Substitutions in a minibinder against a Thermodesulfobacterium DUF4252 protein

The binder covers a stretch of beta sheet rich in threonine and charged side chains, together with neighbouring loops and the end of a helix. This surface belongs to the target, a DUF4252 domain-containing protein from Thermodesulfobacterium. All structures and binding outcomes here are computed predictions, not laboratory measurements.

Target sequence: MKKTLISLISLLFFIVFANHSQGKSFCDPKLLYQADEKFFINLPGFQATEIKETKTNFLGTIRNKERVYKNLKVKLKVRVFWGENLMPNWQDLVLNLLEIDKNDLKDEEINEIKVKVYEKGEKKVVIIPVLETPSQGFLILFSSKDLTLENLKNLTSQFPIKDLCSIPEPLK

Starting binder, 84 residues: MTEAERRFQEALRRLRDDPENPEERKAEARRALLEVARSSGFSEEEREDVGQLVEMFIDEDGPAFIKFLERLLEAIQAIARARQ

Predicted structure:
Amino acid sequence: MKKTLISLISLLFFIVFANHSQGKSFCDPKLLYQADEKFFINLPGFQATEIKETKTNFLGTIRNKERVYKNLKVKLKVRVFWGENLMPNWQDLVLNLLEIDKNDLKDEEINEIKVKVYEKGEKKVVIIPVLETPSQGFLILFSSKDLTLENLKNLTSQFPIKDLCSIPEPLK
Amino acid sequence: MTEAERRFQEALRRLRDDPENPEERKAEARRALLEVARSSGFSEEEREDVGQLVEMFIDEDGPAFIKFLERLLEAIQAIARARQ
Repeated sequence: MKKTLISLISLLFFIVFANHSQGKSFCDPKLLYQADEKFFINLPGFQATEIKETKTNFLGTIRNKERVYKNLKVKLKVRVFWGENLMPNWQDLVLNLLEIDKNDLKDEEINEIKVKVYEKGEKKVVIIPVLETPSQGFLILFSSKDLTLENLKNLTSQFPIKDLCSIPEPLK
Repeated sequence: MTEAERRFQEALRRLRDDPENPEERKAEARRALLEVARSSGFSEEEREDVGQLVEMFIDEDGPAFIKFLERLLEAIQAIARARQ
């Protein structure tokens, strides 16, 4: 019974990632993950939490760094997720954790980087898939319930992704 | 449903229903989930890994965190069944 559910979830993920399953990345994940405050920049007008790192070997080798930026009106969460040896449907797990219907994701570009954008009600998310294979993932996530989608995208554009890694031209 | 699973569902209910103490209720739900893992035969190392995955998402808002824990329970149960 549960094996059937896992297989069905794996089939749903195949559509999203099949086009470029060669494991290409526009950025060396290690350089970006280790950048710490060089990536998690100060944002004028915001106070930021410490960078919180968590690691687990449950369901794969997963590393996650997170910083929350806030002021009196707005909370912005920035997360870098890096997984290796992941189960075949790891993207469904992440989307379900974020309560994102993948059919509501829209493709956009920010600073010539392909991103996925979600807006439903107050919830806005920008997902930057730096690396996605059936067993590896490197995702940058920007989320807020308090920003407009345009302001979220503008803040996302200020993070120095290309500057911090050996970024080839985005794939077409 | 096992007693550990029943206690976990009660912890989720309290997290859903008690907005004044979200951090305490999340910690209770985390502990209850780890008890389900223990009763399902997970080793100490495996339970530590589950706990770290919970910690990774513990700062999500209440509804998102509840859904995460429900999914994680399903994964724990699927693993336990596969080991039988």

Each round modifies the current lead, the best design so far, which at first is the starting binder.

Round 1 changes binder aspartate 49 to tyrosine and phenylalanine 68 to tryptophan. Asp49, in helix 3, hydrogen-bonds with target Thr56 and Asn57 and touches Phe58; binder Phe68, in helix 4, rests on target Leu97. Predicted affinity worsens sharply. No reliable bound arrangement emerges, so crowding by either larger side chain is only a guess.

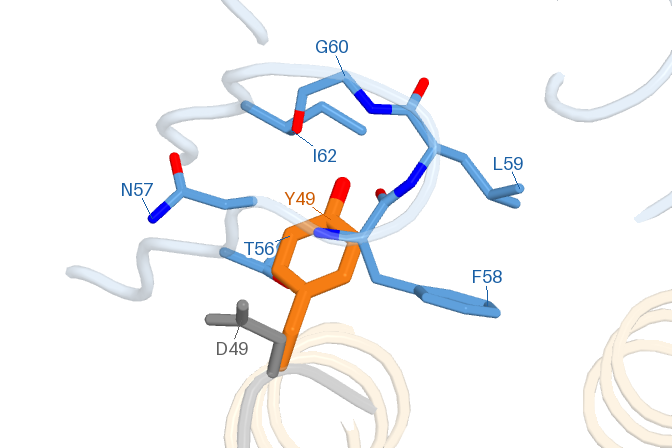
Aspartate 49 to tyrosine, overlaid on the earlier pose near target Thr56, Asn57 and Phe58, with the old side chain gray, the new orange and target residues blue. Here and below, any dashes link polar atoms that lie close in one sampled model; only those that persist from model to model count as bonds in the text.

Round 2 changes valine 50 to isoleucine and leucine 53 to glutamate in binder helix 3. Both original residues touch target Phe58, and the leucine also meets Thr56. The modeled pair appears to impair binding severely. The binder's placement becomes uncertain, plausibly because burying a charge against an aromatic ring is costly.

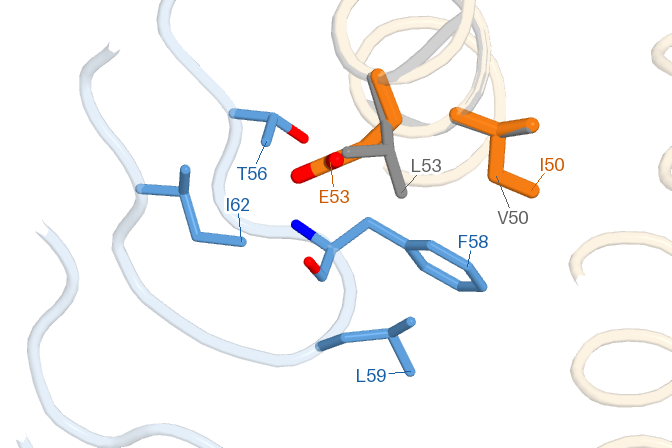
Valine 50 to isoleucine and leucine 53 to glutamate, overlaid on the earlier pose near target Thr56 and Phe58.

Round 3 changes binder aspartate 49 to leucine and glutamine 52 to tyrosine, replacing two neighbours of target Thr56. This binder is predicted to stick far worse than the current lead and cannot be placed reliably. Both variants lacking Asp49 fare badly, suggesting that its hydrogen bond to the backbone of target Asn57 matters, though neither isolates it.

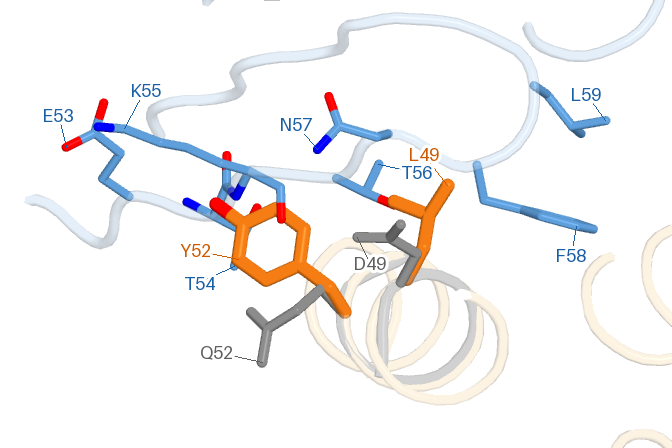
Aspartate 49 to leucine and glutamine 52 to tyrosine, overlaid on the earlier pose along target Glu53 to Leu59.

Round 4 combines glutamine 52 to tyrosine with methionine 56 to threonine. Binder Met56, in helix 3, shares target Thr56 with the glutamine and also spans target Thr54, Ile62 and Asn64. Per the model, the pair probably impairs recognition greatly. There is no dependable complex to inspect, but threonine may be too short to cover that patch.

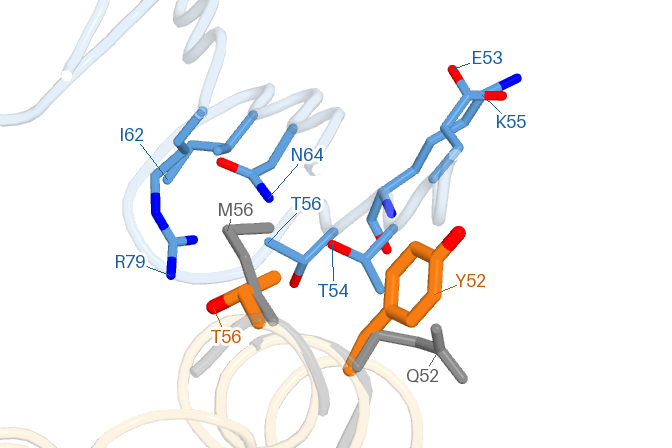
Glutamine 52 to tyrosine and methionine 56 to threonine, overlaid on the earlier pose near target Thr54, Thr56 and Ile62.

Round 5 changes binder glutamate 60 to tryptophan and arginine 81 to aspartate. Glu60, in a loop, forms salt bridges with target Lys77 and Arg79; binder Arg81, in helix 4, has no steady target partner. By the model's reckoning, the variant is a much weaker binder. Its position is unresolved, and losing the acid that pairs with those basic residues is a likely cause.

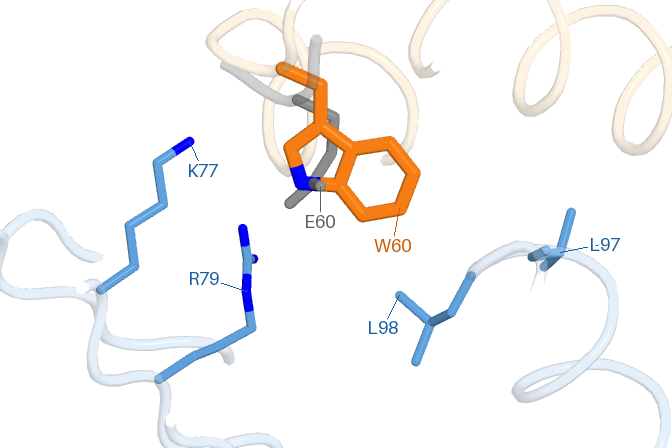
Glutamate 60 to tryptophan, beside target Lys77 and Arg79.

Round 6 changes binder methionine 56 to asparagine and arginine 71 to phenylalanine. The methionine lies across the target's sheet, while the arginine, in helix 4, grazes target Asn96. Swap these in and the binder is expected to end up far weaker. No clear pose results; as in round 4, a short polar residue may replace methionine poorly.

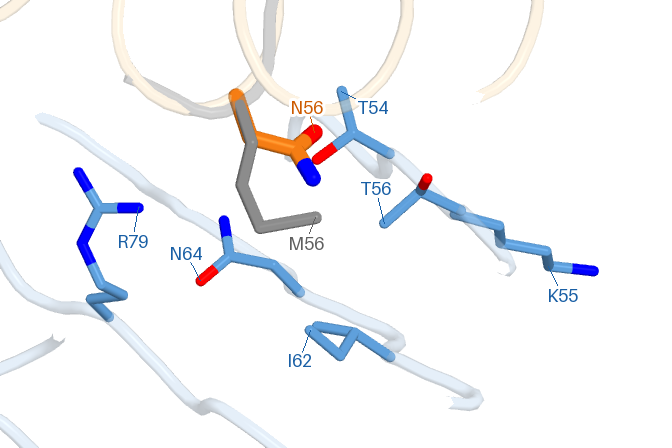
Methionine 56 to asparagine, overlaid on the earlier pose near target Thr54, Ile62 and Asn64.

Round 7 changes isoleucine 76 to leucine and arginine 81 to isoleucine in binder helix 4. Ile76 just brushes target Phe58, and the arginine makes no lasting contact. Computed affinity is roughly maintained. Binder Leu76 settles against target Phe58 without evident benefit, and position 81 stays unengaged. The pair is not kept.

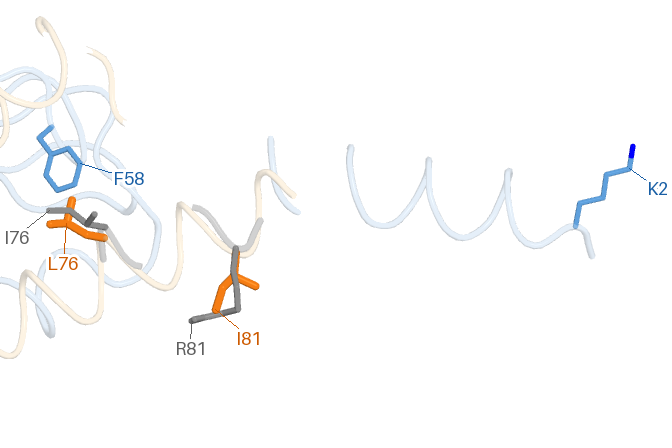
Isoleucine 76 to leucine and arginine 81 to isoleucine, with target Lys2 and Phe58.

Round 8 changes binder glutamate 55 to aspartate and phenylalanine 68 to isoleucine. The glutamate, in helix 3, forms a salt bridge with target Lys52, and the phenylalanine meets target Leu97. The modeled pair appears to leave binding about unchanged. The shorter acid scarcely reaches Lys52, while the isoleucine still contacts Leu97, suggesting that neither this salt bridge nor the ring is essential. The starting binder remains the current lead.

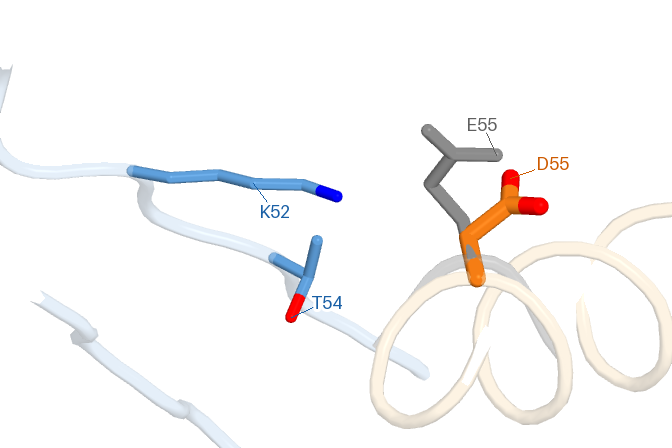
Glutamate 55 to aspartate, beside target Lys52 and Thr54.

Round 9 changes binder leucine 53 to phenylalanine and lysine 67 to asparagine. The leucine touches target Thr56 and Phe58; the lysine, in helix 4, lies against target Glu99. This binder is predicted to stick better and becomes the current lead. Its Phe53 additionally reaches target Ile62, and its Asn67 hydrogen-bonds to the backbone of target Asn96. Fuller packing, the new bond or both could be responsible.

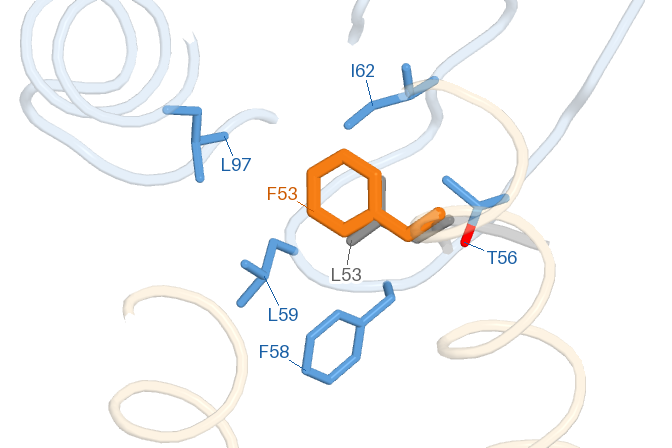
Leucine 53 to phenylalanine, among target Thr56, Phe58 and Ile62.

Round 10 changes binder methionine 56 to histidine and aspartate 59 to tyrosine. The methionine still covers the sheet; the aspartate, in a loop, pairs with target Lys52 but sits near the like-charged Glu66. Per the model, recognition probably suffers badly. No trustworthy pose remains. Losing methionine's flexible packing or the salt bridge may outweigh any relief from repulsion.

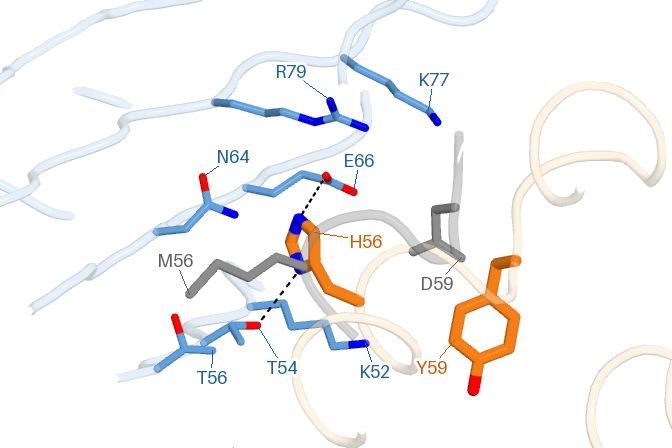
Methionine 56 to histidine and aspartate 59 to tyrosine, near target Lys52, Asn64 and Glu66.

Round 11 changes binder phenylalanine 57 to glutamate and arginine 71 to lysine. In the current lead, the phenylalanine, in helix 3, leans on target Arg79 and the arginine on target Leu97. By the model's reckoning, the variant binds far more weakly. Binder Glu57 nevertheless gains a salt bridge with target Arg79, and binder Lys71 touches target Asn96. A new charge pair may not repay lost nonpolar packing, though the contacts do not settle this.

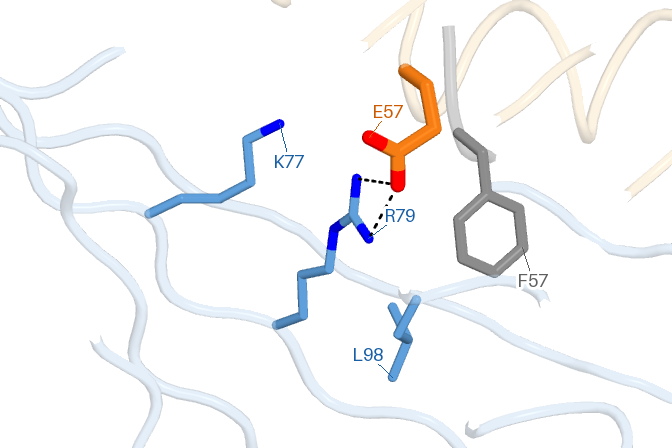
Phenylalanine 57 to glutamate, near target Lys77, Arg79 and Leu98.

Round 12 changes binder valine 50 to isoleucine and arginine 71 to phenylalanine, at positions touching target Phe58 and Leu97 respectively. Swap these in and predicted binding ends up stronger, so both carry forward. The isoleucine stays on Phe58, while the new ring reaches target Leu59, Met87 and Leu93, a nonpolar patch likely to suit it better than arginine. In hindsight, the losses in rounds 2 and 6 probably stem from the accompanying substitutions.

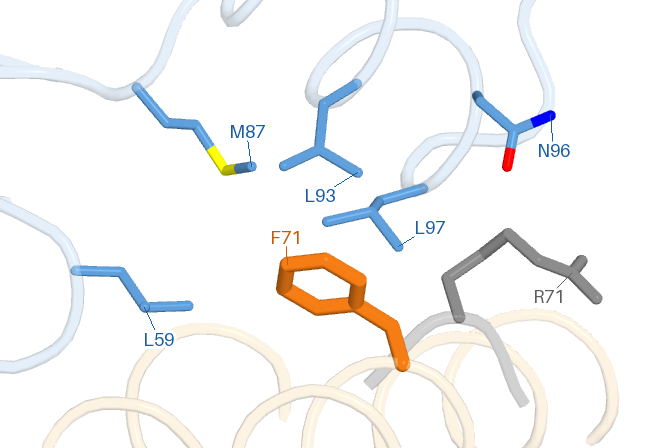
Arginine 71 to phenylalanine, among target Leu59, Met87 and Leu93.

Round 13 changes binder aspartate 61 to glycine and leucine 69 to glutamine. The loop aspartate pairs with target Lys145 but lies near target Glu99; the leucine, in helix 4, has no steady target contact. Predicted affinity is about maintained, and the current lead stands. Glycine only skims Glu99, and glutamine stays off the target. Removing an attraction and a repulsion together may roughly cancel.

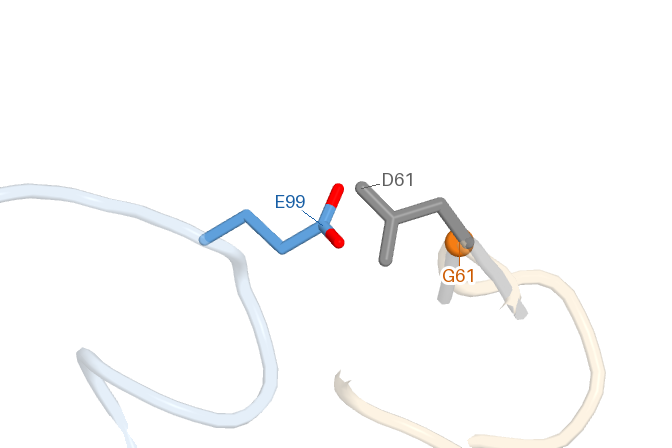
Aspartate 61 to glycine near target Glu99, with the old binder overlaid on the new pose.

Round 14 changes binder phenylalanine 53 to tyrosine and phenylalanine 68 to valine. The first ring contacts target Thr56, Phe58, Leu59 and Ile62, and the second Leu97. The modeled pair appears to enhance binding, and both join the current lead. Tyrosine keeps its predecessor's partners except Leu59, valine keeps Leu97, and binder Met56 gains target Phe81. The helices may seat better, but the local contacts offer no clear explanation.

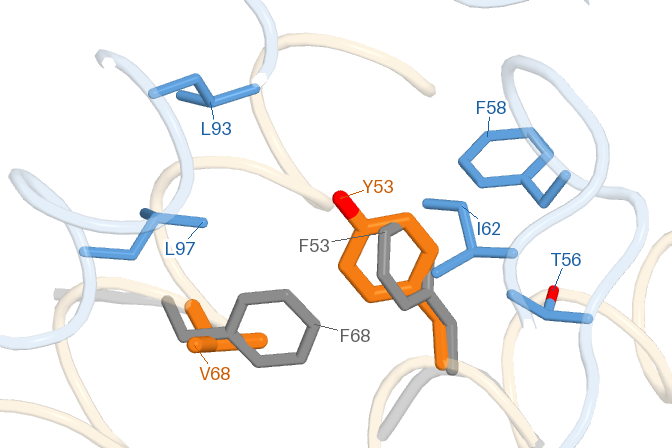
Phenylalanine 53 to tyrosine and phenylalanine 68 to valine near target Phe58, Ile62 and Leu97, with the old binder overlaid on the new pose.

Round 15 changes binder glutamine 52 to asparagine and asparagine 67 to lysine. Gln52 touches target Thr54 and Thr56, and binder Asn67 now hydrogen-bonds to the backbone of target Leu97. This binder is predicted to stick about as well as the current lead and is not kept. Its Asn52 bonds to the backbone of target Lys55, and its Lys67 forms a salt bridge with target Glu99, apparently an even trade.

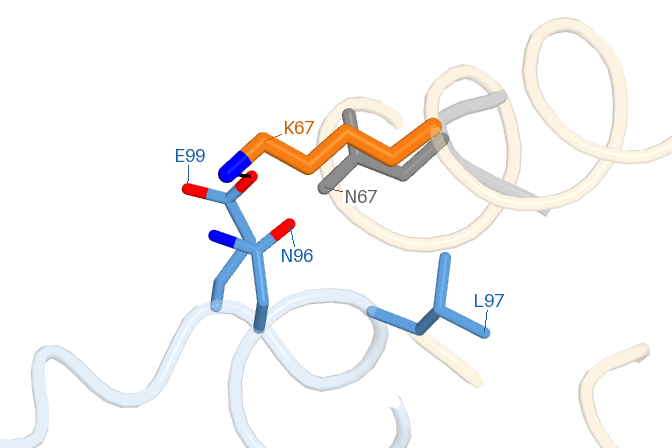
Asparagine 67 to lysine, beside target Asn96, Leu97 and Glu99.

The best design overall comes from round 14 and is predicted to bind far better than the start. It carries Ile50, Tyr53, Asn67, Val68 and Phe71.

Final binder: MTEAERRFQEALRRLRDDPENPEERKAEARRALLEVARSSGFSEEEREDIGQYVEMFIDEDGPAFINVLEFLLEAIQAIARARQ

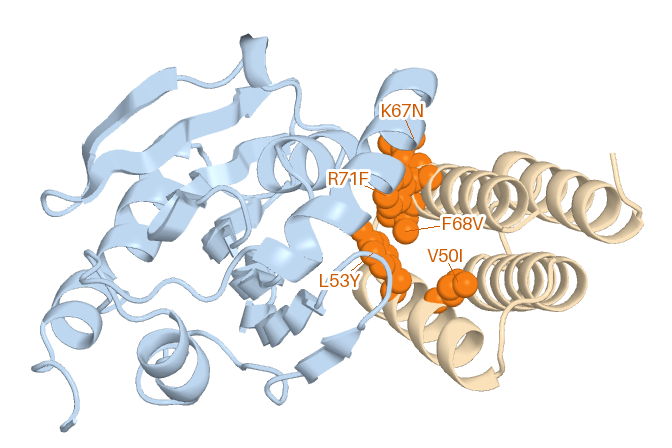
The final complex, with the target pale blue, the binder pale orange and side chains that differ from the start as orange spheres.

Against this target, the predictions favor a largely nonpolar centre with polar anchors. On the binder, that means an aliphatic residue at 50 and an aromatic at 53 against target Phe58, methionine at 56 across the sheet, and phenylalanines at 57 and 71 beside target leucines. Binder position 68 appears to need only a modest nonpolar side chain, while 52 and 67 accept more than one polar option. The favored anchors are binder Asp49 at the backbone of target Asn57 and binder Glu60 at target Lys77 and Arg79.

The predictions disfavor acids at binder positions 53 and 57, polar replacements for Met56, and bulky uncharged residues at 49, 60 and perhaps 59. Because substitutions always come in pairs here, each single-position preference remains an inference.